Side-chain changes in a minibinder for phenylalanyl-tRNA synthetase subunit beta

The binder covered a patch of strands and loops on the beta subunit of a Bacillota phenylalanyl-tRNA synthetase. The strands offered mostly nonpolar side chains, while the surrounding loops also exposed polar groups and backbone. All structures and binding effects here are model predictions, and experiments might show something different.

Target sequence: MAFAFYVPHMLLINLGSNQKTKETKVLDQVIVLYNQNQEIIGYNLLDIELDLPYGLVMHPTIKLQEICNQLLTKNQLAPLVLNGVENIVVGQVLTCVPHPDSDHLHITTVDVKDEILSIVCGAKNVKENIKVVVAKVGSMMFDGTFIEANTLRNVPSYGMICSGYELNLPNYQKGQGILILDDSYIIGEPFFK

Starting binder, 63 residues in three helices: MSNIQYMLDNIAELVEKFTDEELEIAYKEFKEQAENMGSEELKEKYGEFLEELEEIMEERKKQ

Co-folded model of the target and the binder:
Amino acid sequence: MAFAFYVPHMLLINLGSNQKTKETKVLDQVIVLYNQNQEIIGYNLLDIELDLPYGLVMHPTIKLQEICNQLLTKNQLAPLVLNGVENIVVGQVLTCVPHPDSDHLHITTVDVKDEILSIVCGAKNVKENIKVVVAKVGSMMFDGTFIEANTLRNVPSYGMICSGYELNLPNYQKGQGILILDDSYIIGEPFFK
Amino acid sequence: MSNIQYMLDNIAELVEKFTDEELEIAYKEFKEQAENMGSEELKEKYGEFLEELEEIMEERKKQ
């Protein structure tokens, strides 16, 4: 999955490569970045003006992804998926049971529409039948940390149920538990539109 | 995290095209973002990047 960096008049895209740019090609409004093996590793999207602060785009939206992909497909380049759009989604907790080896962890199953995820959650307010925000494995969070598959006291966990603080929402503090969504939210949709 | 480091290196090369005002605003916003990062690795990489930008900004003041 890709991530974006906003600078004056330009949106910079990394396609998930850790390699240096060795060659470039200009295609109208797009500078294509290549590694030493002539593989595309990123883009500089020119003449882009956004209502966003400069820096790493911590809250990419579906609309931003569409803007990028309109420019890319116009130039016969493959569309991208921004990290944080299709991998931070609305889910519903289907089951919630105490972890056998912890007094504060719960083992949950969460419906995100196209799959059911097993997630271990330590929040005091987690319970069955609530709508939540799920960061899938591979998601970059707003502090730059990545969600990994892990094991918590011998139980596998495949994602994170997010707090308002972890989502960088205003008026949330550490330790306030997970964000519980009202029924107007639609399971499987990106949380950040 | 190495992905972000290579992106930051590329940005430092692009700074030549920024006006003094654009660079000053961008630097301020990058610094604020870095102060709010929870990833120690990412914060360190931003720190190195910000130092490079500071050097460029100082060089511009001599012109």

Each mutant was built on the best design so far and compared with it, beginning with the starting binder.

S2D+I25Q was predicted to be harmless but brought no gain. In the binder's first helix, Asp2 only grazed target Asn18, as serine had. In the second, Gln25 lost most of the isoleucine's contact with target Tyr54, which suggested that this contact was dispensable. Neither change was kept.

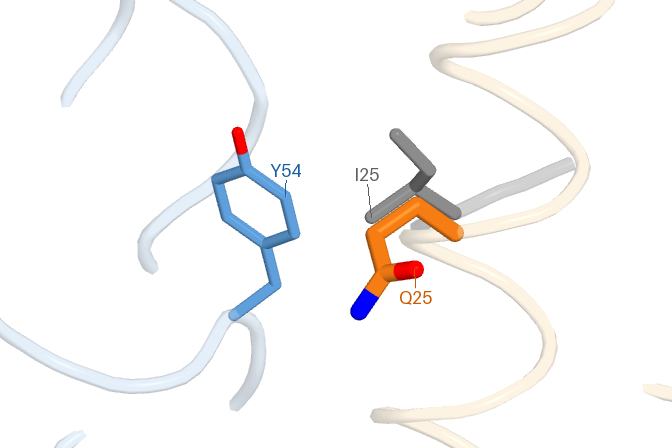
I25Q beside target Tyr54, with the old side chain gray, the new one orange and the target's residues blue. The close-ups each come from a single predicted structure, whose polar contacts are dashed; the description keeps to bonds found in a majority of the models.

N10D+I11M was predicted to be very harmful, and the mutant could not be placed reliably. Both positions lay in the first helix, where Asn10 had skimmed target Thr21 and Leu33, and Ile11 had rested on target Phe5 and Leu12. A charge near nonpolar surface or the loss of a compact, branched side chain could have been responsible.

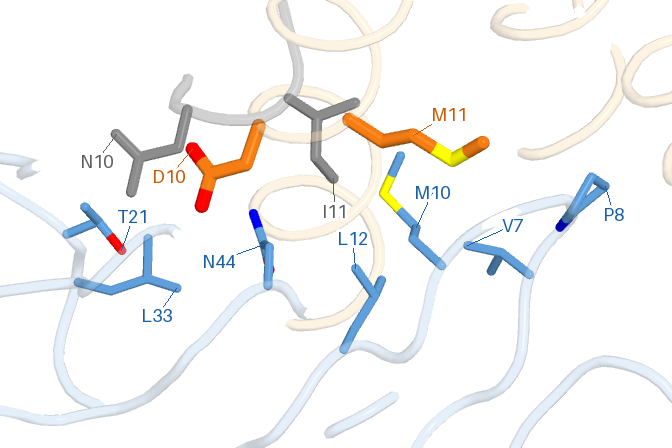
I11M and N10D, with target residues including Val7, Leu12, Thr21 and Leu33.

For G38N+L42T, the prediction was also very harmful, leaving the binding mode uncertain. Binder loop residue Gly38 had formed a backbone hydrogen bond with target Asp143, and Leu42 in the third helix had covered target Gly144. Asparagine may have constrained the loop, and threonine offered less nonpolar reach.

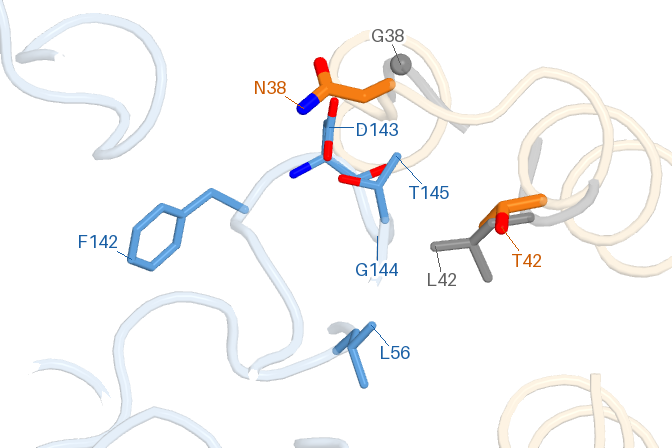
G38N and L42T laid onto the earlier pose, near target Asp143, Gly144 and Thr145.

I4Y+N10T+F18Q+Y46L was predicted to do great harm, and the binder shifted. Tyr4 did not maintain the isoleucine's packing on target Phe3 and Leu56, and Thr10 merely brushed target Asn44. In the binder's first connecting loop, Gln18 gained a hydrogen bond to the backbone of target Pro8 but lost the phenylalanine's contact with target Val7. Leu46, in the third helix, lost the tyrosine's contacts with target Phe5 and Leu56. The new bond apparently could not offset so much lost packing.

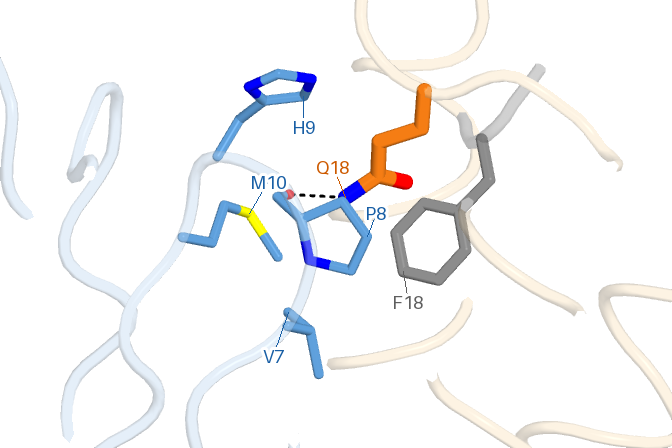
F18Q with target Val7, Pro8, His9 and Met10.

N3E+Y6K+F18L+F30L came out as very harmful in the prediction, with no dependable pose. In the first helix, Asn3 had hydrogen-bonded to target Asn14 and Gly16, while Tyr6 had lain along target Asn18, Gln19 and Lys20. Binder Phe18 had covered target Val7 and Pro8, and Phe30 in the second helix had met target Phe5, Tyr54 and Gly55. Removing three aromatic rings together probably cost too much contact surface.

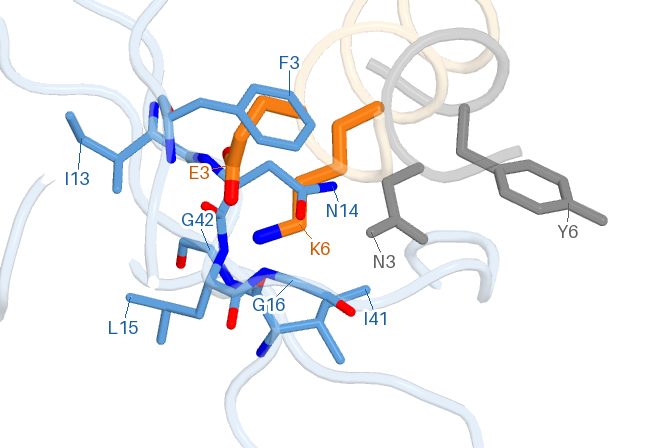
N3E and Y6K laid onto the earlier pose, with target residues including Phe3, Asn14 and Gly16.

F30N+S39I was predicted to be severely harmful and yielded no trustworthy complex. Small, polar asparagine seemed a poor substitute for the ring that had lain against target Phe5 and Tyr54. Isoleucine also put a branched, nonpolar group in the binder's loop, where Ser39 had lightly touched target Asp143, Gly144 and Thr145.

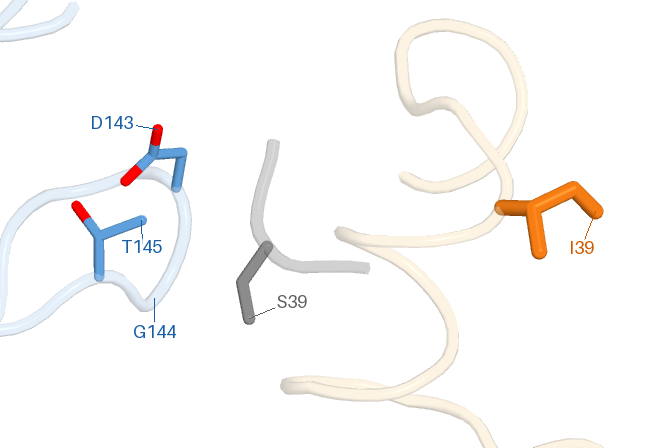
S39I laid onto the earlier pose, beside target Asp143, Gly144 and Thr145.

With I4M+I11Y+E29V+F49W, the predicted effect was again very harmful, and the pose was unresolved. Both first-helix isoleucines had packed on nonpolar target residues, and tyrosine may have been too large beside target Phe5 and Leu12. Binder Glu29 had touched target Pro53 and hydrogen-bonded to the backbone of Tyr54, a bond that valine's side chain cannot make. Binder Phe49, in the third helix, had only just reached target Phe5.

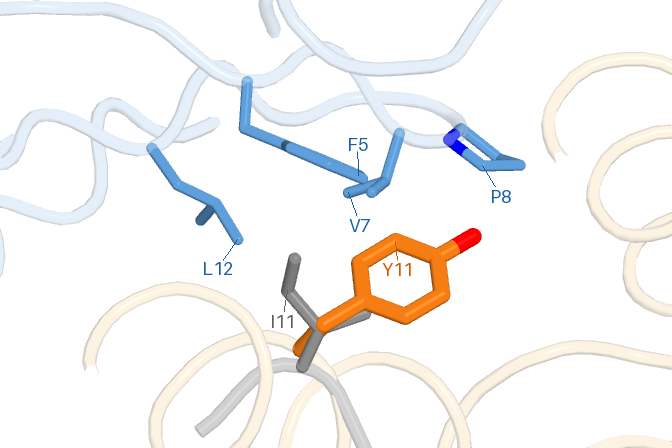
I11Y laid onto the earlier pose, among target Phe5, Val7, Pro8 and Leu12.

M1W+L8R+I11T+E22N was predicted to be highly harmful, with no convincing placement. The binder's terminal Met1 had leaned on target Phe146, and Glu22 in its second helix had packed on target Pro8 and hydrogen-bonded to His9. Binder Leu8 and Ile11 had both contacted target Phe5, so making them charged and polar was a plausible cause, though not an isolated one.

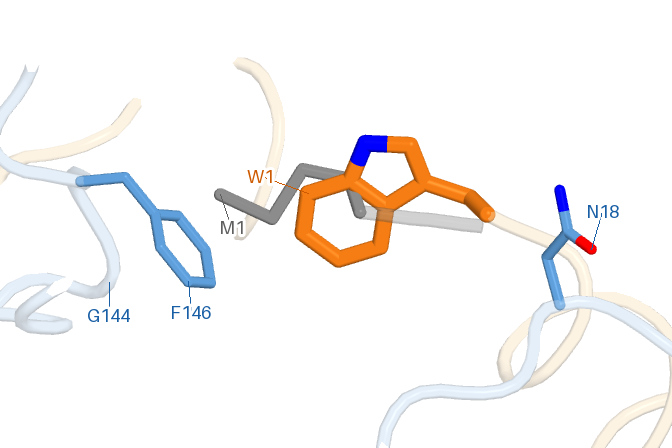
M1W laid onto the earlier pose, with target Asn18, Gly144 and Phe146.

N3E+N10Q was predicted to be helpful. Binder Glu3 gave up the asparagine's hydrogen bonds but stayed against target Phe3 and Gly16 and added Ser17. Gln10 packed on target Leu12, where asparagine had made only glancing contacts elsewhere. The longer side chains may have filled the interface better, even though binder Tyr46 lost its packing on target Phe5 and its bond to Leu56. This mutant became the best design so far, suggesting that N3E alone had not caused the earlier setback.

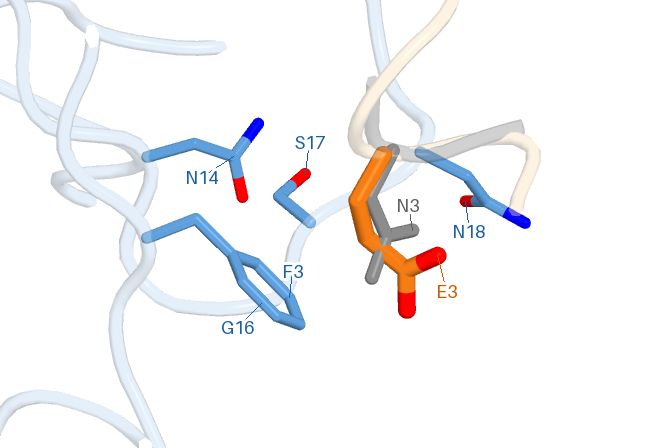
N3E with target Phe3, Asn14, Gly16, Ser17 and Asn18.

M1L+E3F proved very harmful in the prediction. Binder Leu1 lost the methionine's hold on target Phe146. The new ring at binder position 3 packed on target Phe3, Asn14 and Met140, but left Gly16 and Ser17. Binder Met7 also lost target Phe3, Ala4 and Ile13, so the ring may have made its contacts at a neighbor's expense.

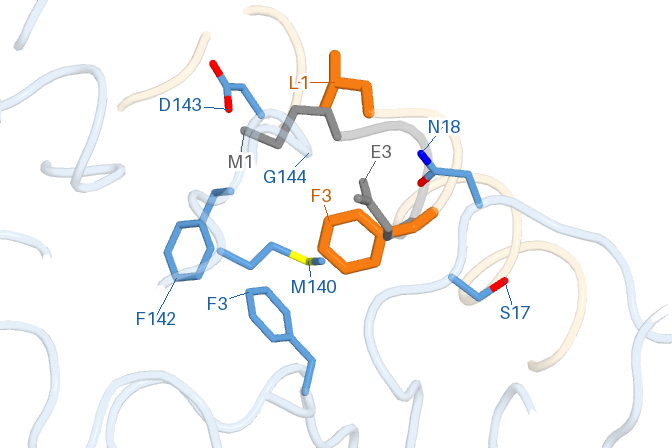
E3F and M1L, with the old binder laid onto the new pose, near target Phe3, Ser17, Asn18 and Met140.

M7L+L8F+I11L+L14A, all in the first helix, was predicted to be very harmful. Binder Met7 had spanned target Phe3 to Phe5 and Leu12 to Asn14, whereas leucine retained only Phe5 and Asn14. Binder Leu11 lost target Val7, while Phe8 and Ala14 still met target Phe5 and Leu12, respectively. Despite new backbone hydrogen bonds from binder Gln10 to target Ile13 and Tyr43, the helix seemed to fit the strands less well without methionine's long, flexible chain.

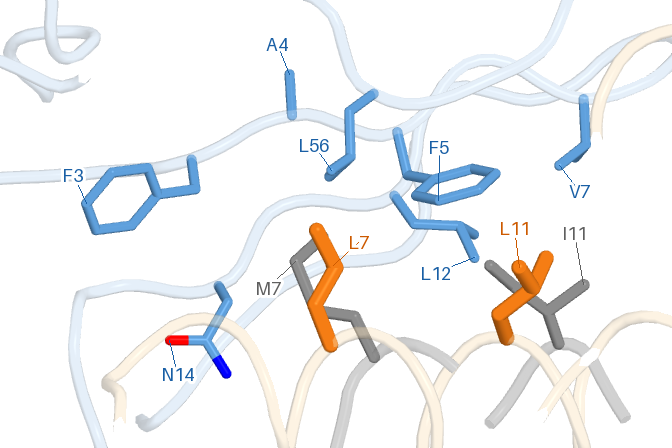
M7L and I11L, with target residues including Phe3, Phe5, Val7, Leu12 and Asn14.

F30V+S39A was predicted to cause major harm and gave no reliable pose. Valine was nonpolar but probably too short to bridge target Phe5, Tyr54 and Gly55 as the ring had. Alanine also removed the binder's hydroxyl near the target's Asp143 loop.

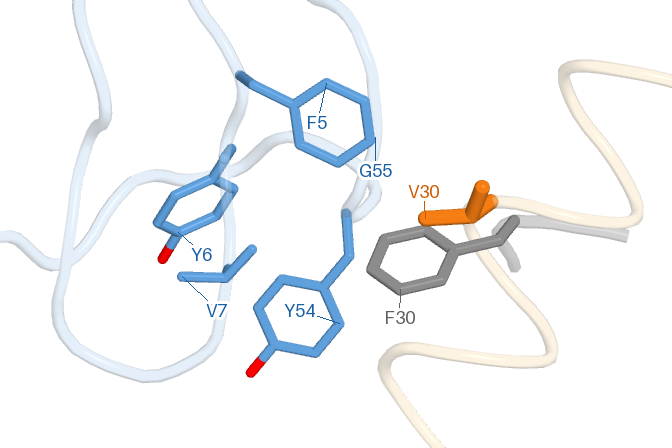
F30V laid onto the earlier pose, with target residues including Phe5, Tyr54 and Gly55.

For M7Q+Y46R, the predicted outcome was very harmful, and the binder's position was uncertain. Glutamine had roughly methionine's length but brought a polar amide to the largely nonpolar site around target Phe3, Phe5 and Leu12. Arginine added a charge where binder Tyr46 had grazed target Phe5 and Leu56. Either could have been costly to bury.

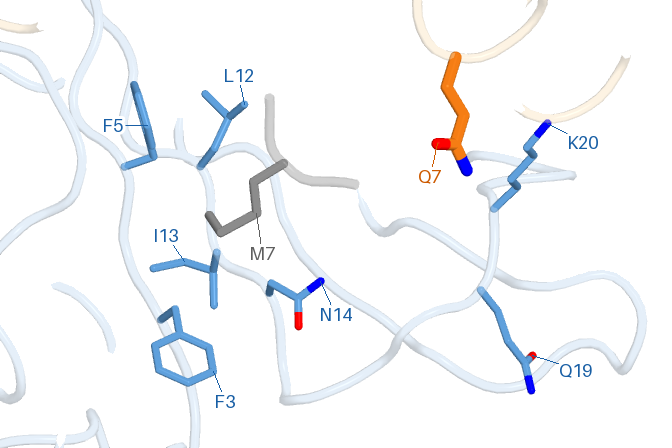
M7Q laid onto the earlier pose, with target residues including Phe3, Phe5, Leu12 and Asn14.

Y6E+N36H was likewise predicted to be very harmful, with no clear binding mode. Binder Tyr6 had hydrogen-bonded to the backbone of target Asn18 and packed along Asn18 to Lys20, while Asn36 in the second helix had scarcely reached target Asp143. Losing the tyrosine was therefore the likelier cause, even with target Lys20 nearby to complement glutamate.

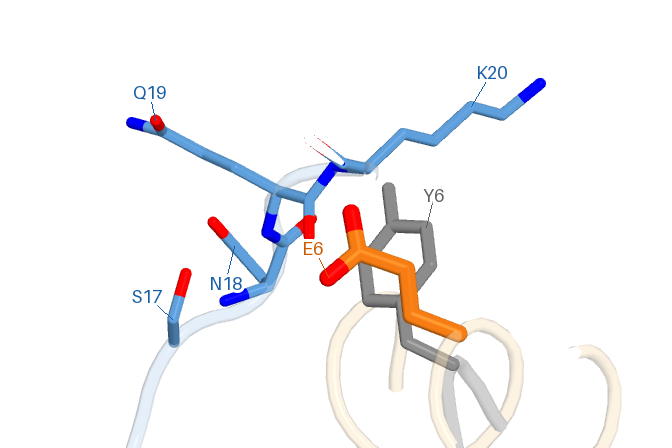
Y6E laid onto the earlier pose, beside target Ser17, Asn18, Gln19 and Lys20.

E29Y+F30L was predicted to be harmless, although the binder adopted a different pose. Both second-helix positions left target Tyr54: Tyr29 packed on target Val7 and Gly55, and Leu30 on target Met10. The new packing may have compensated, but this did not show that leucine suited the original pose. The pair was not kept.

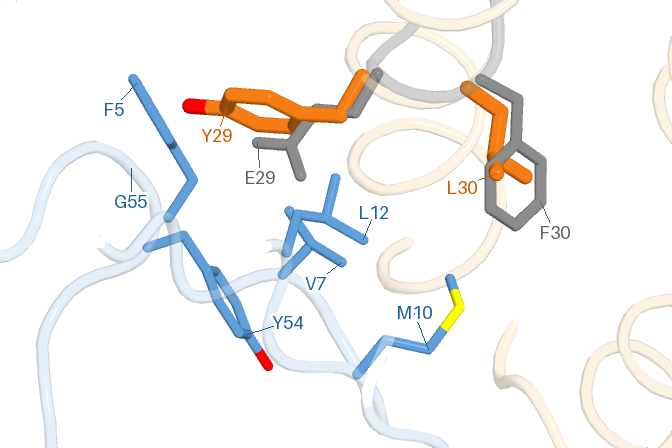
E29Y and F30L, with the old binder laid onto the new pose, near target Val7, Met10, Tyr54 and Gly55.

S2D+M37L+S39N+Y46F was predicted to be helpful. In the binder's loop, Asn39 turned the serine's light touch into packing on target Gly144 and Thr145, a backbone-to-backbone hydrogen bond with Asp143 and another bond to the backbone of Gly144. Binder Phe46 restored packing on target Phe5, and Asp2 settled against target Asn18. Leu37, like the methionine before it, remained marginal. Asparagine's fit to exposed backbone was an attractive explanation, but no change was tested alone. All four were carried forward in the new best design so far.

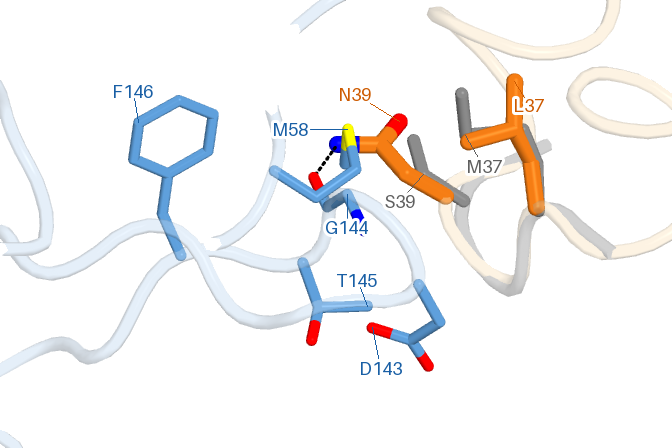
S39N and M37L with target Met58, Asp143, Gly144, Thr145 and Phe146.

I25L+Q33Y, in the second helix, was predicted to be very harmful. Leu25 preserved the contact with target Tyr54. Binder Gln33 had packed on target Gly55 and Leu56 and hydrogen-bonded to the latter's backbone, but tyrosine packed only on target Met58. Contacts also fell away at binder Met7, Gln10 and Asn39, suggesting that the ring disturbed the wider fit.

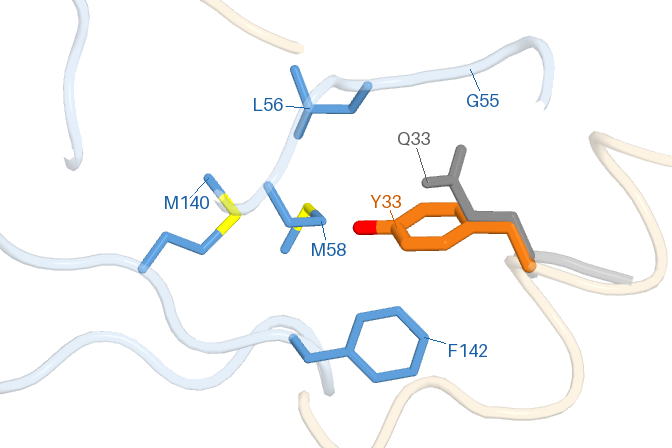
Q33Y with target residues including Gly55, Leu56 and Met58.

L8Y+N39L was predicted to be strongly harmful and left no credible pose. Tyrosine added bulk and a hydroxyl where binder Leu8 had met target Phe5. Leucine removed the binder's amide beside target Asp143 to Thr145, probably weakening hydrogen bonding to that loop.

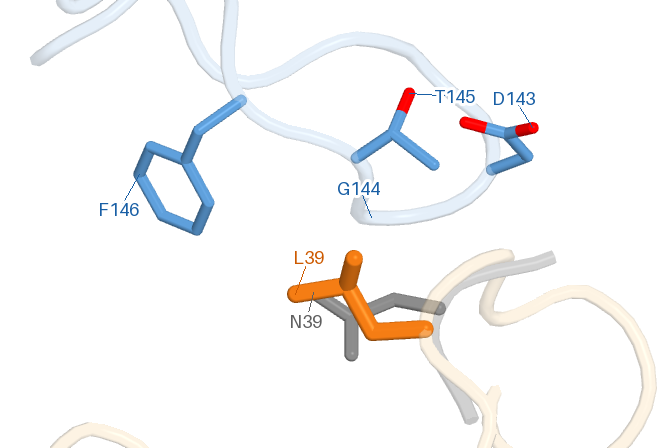
N39L laid onto the earlier pose, beside target Asp143, Gly144, Thr145 and Phe146.

The best design overall carried S2D+N3E+N10Q+M37L+S39N+Y46F. It was predicted to be far better than the start, with a confidently modelled interface.

Final sequence: MDEIQYMLDQIAELVEKFTDEELEIAYKEFKEQAENLGNEELKEKFGEFLEELEEIMEERKKQ

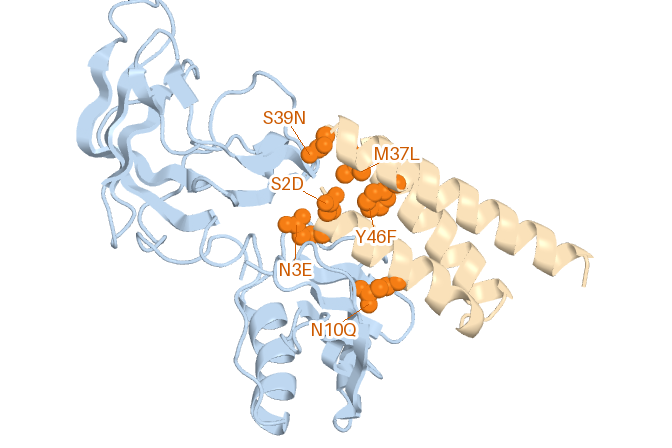
The final complex, with the target pale blue, the binder pale orange and the side chains that differ from the start shown as orange spheres.

The predictions favored nonpolar coverage of target Phe3, Phe5, Val7, Pro8 and Leu12. On the binder, this meant flexible Met7, aliphatic Ile4, Leu8, Ile11 and Leu14, and aromatic Phe18, Phe30 and Phe46. Around that patch, they favored binder side chains able to hydrogen-bond to target backbone: Tyr6 at Asn18, Glu29 at Tyr54, Gln33 at Leu56 and Asn39 at Gly144, with Gly38 retained in the loop. Longer polar side chains suited binder positions 3 and 10.

Because changes always came in groups, the cautions are inferences. The predictions argued against polar or charged groups over target Phe5, rings at binder positions 3, 8, 11 and 33, nonpolar side chains at 39, and loss of Tyr6 or, in this pose, Phe30.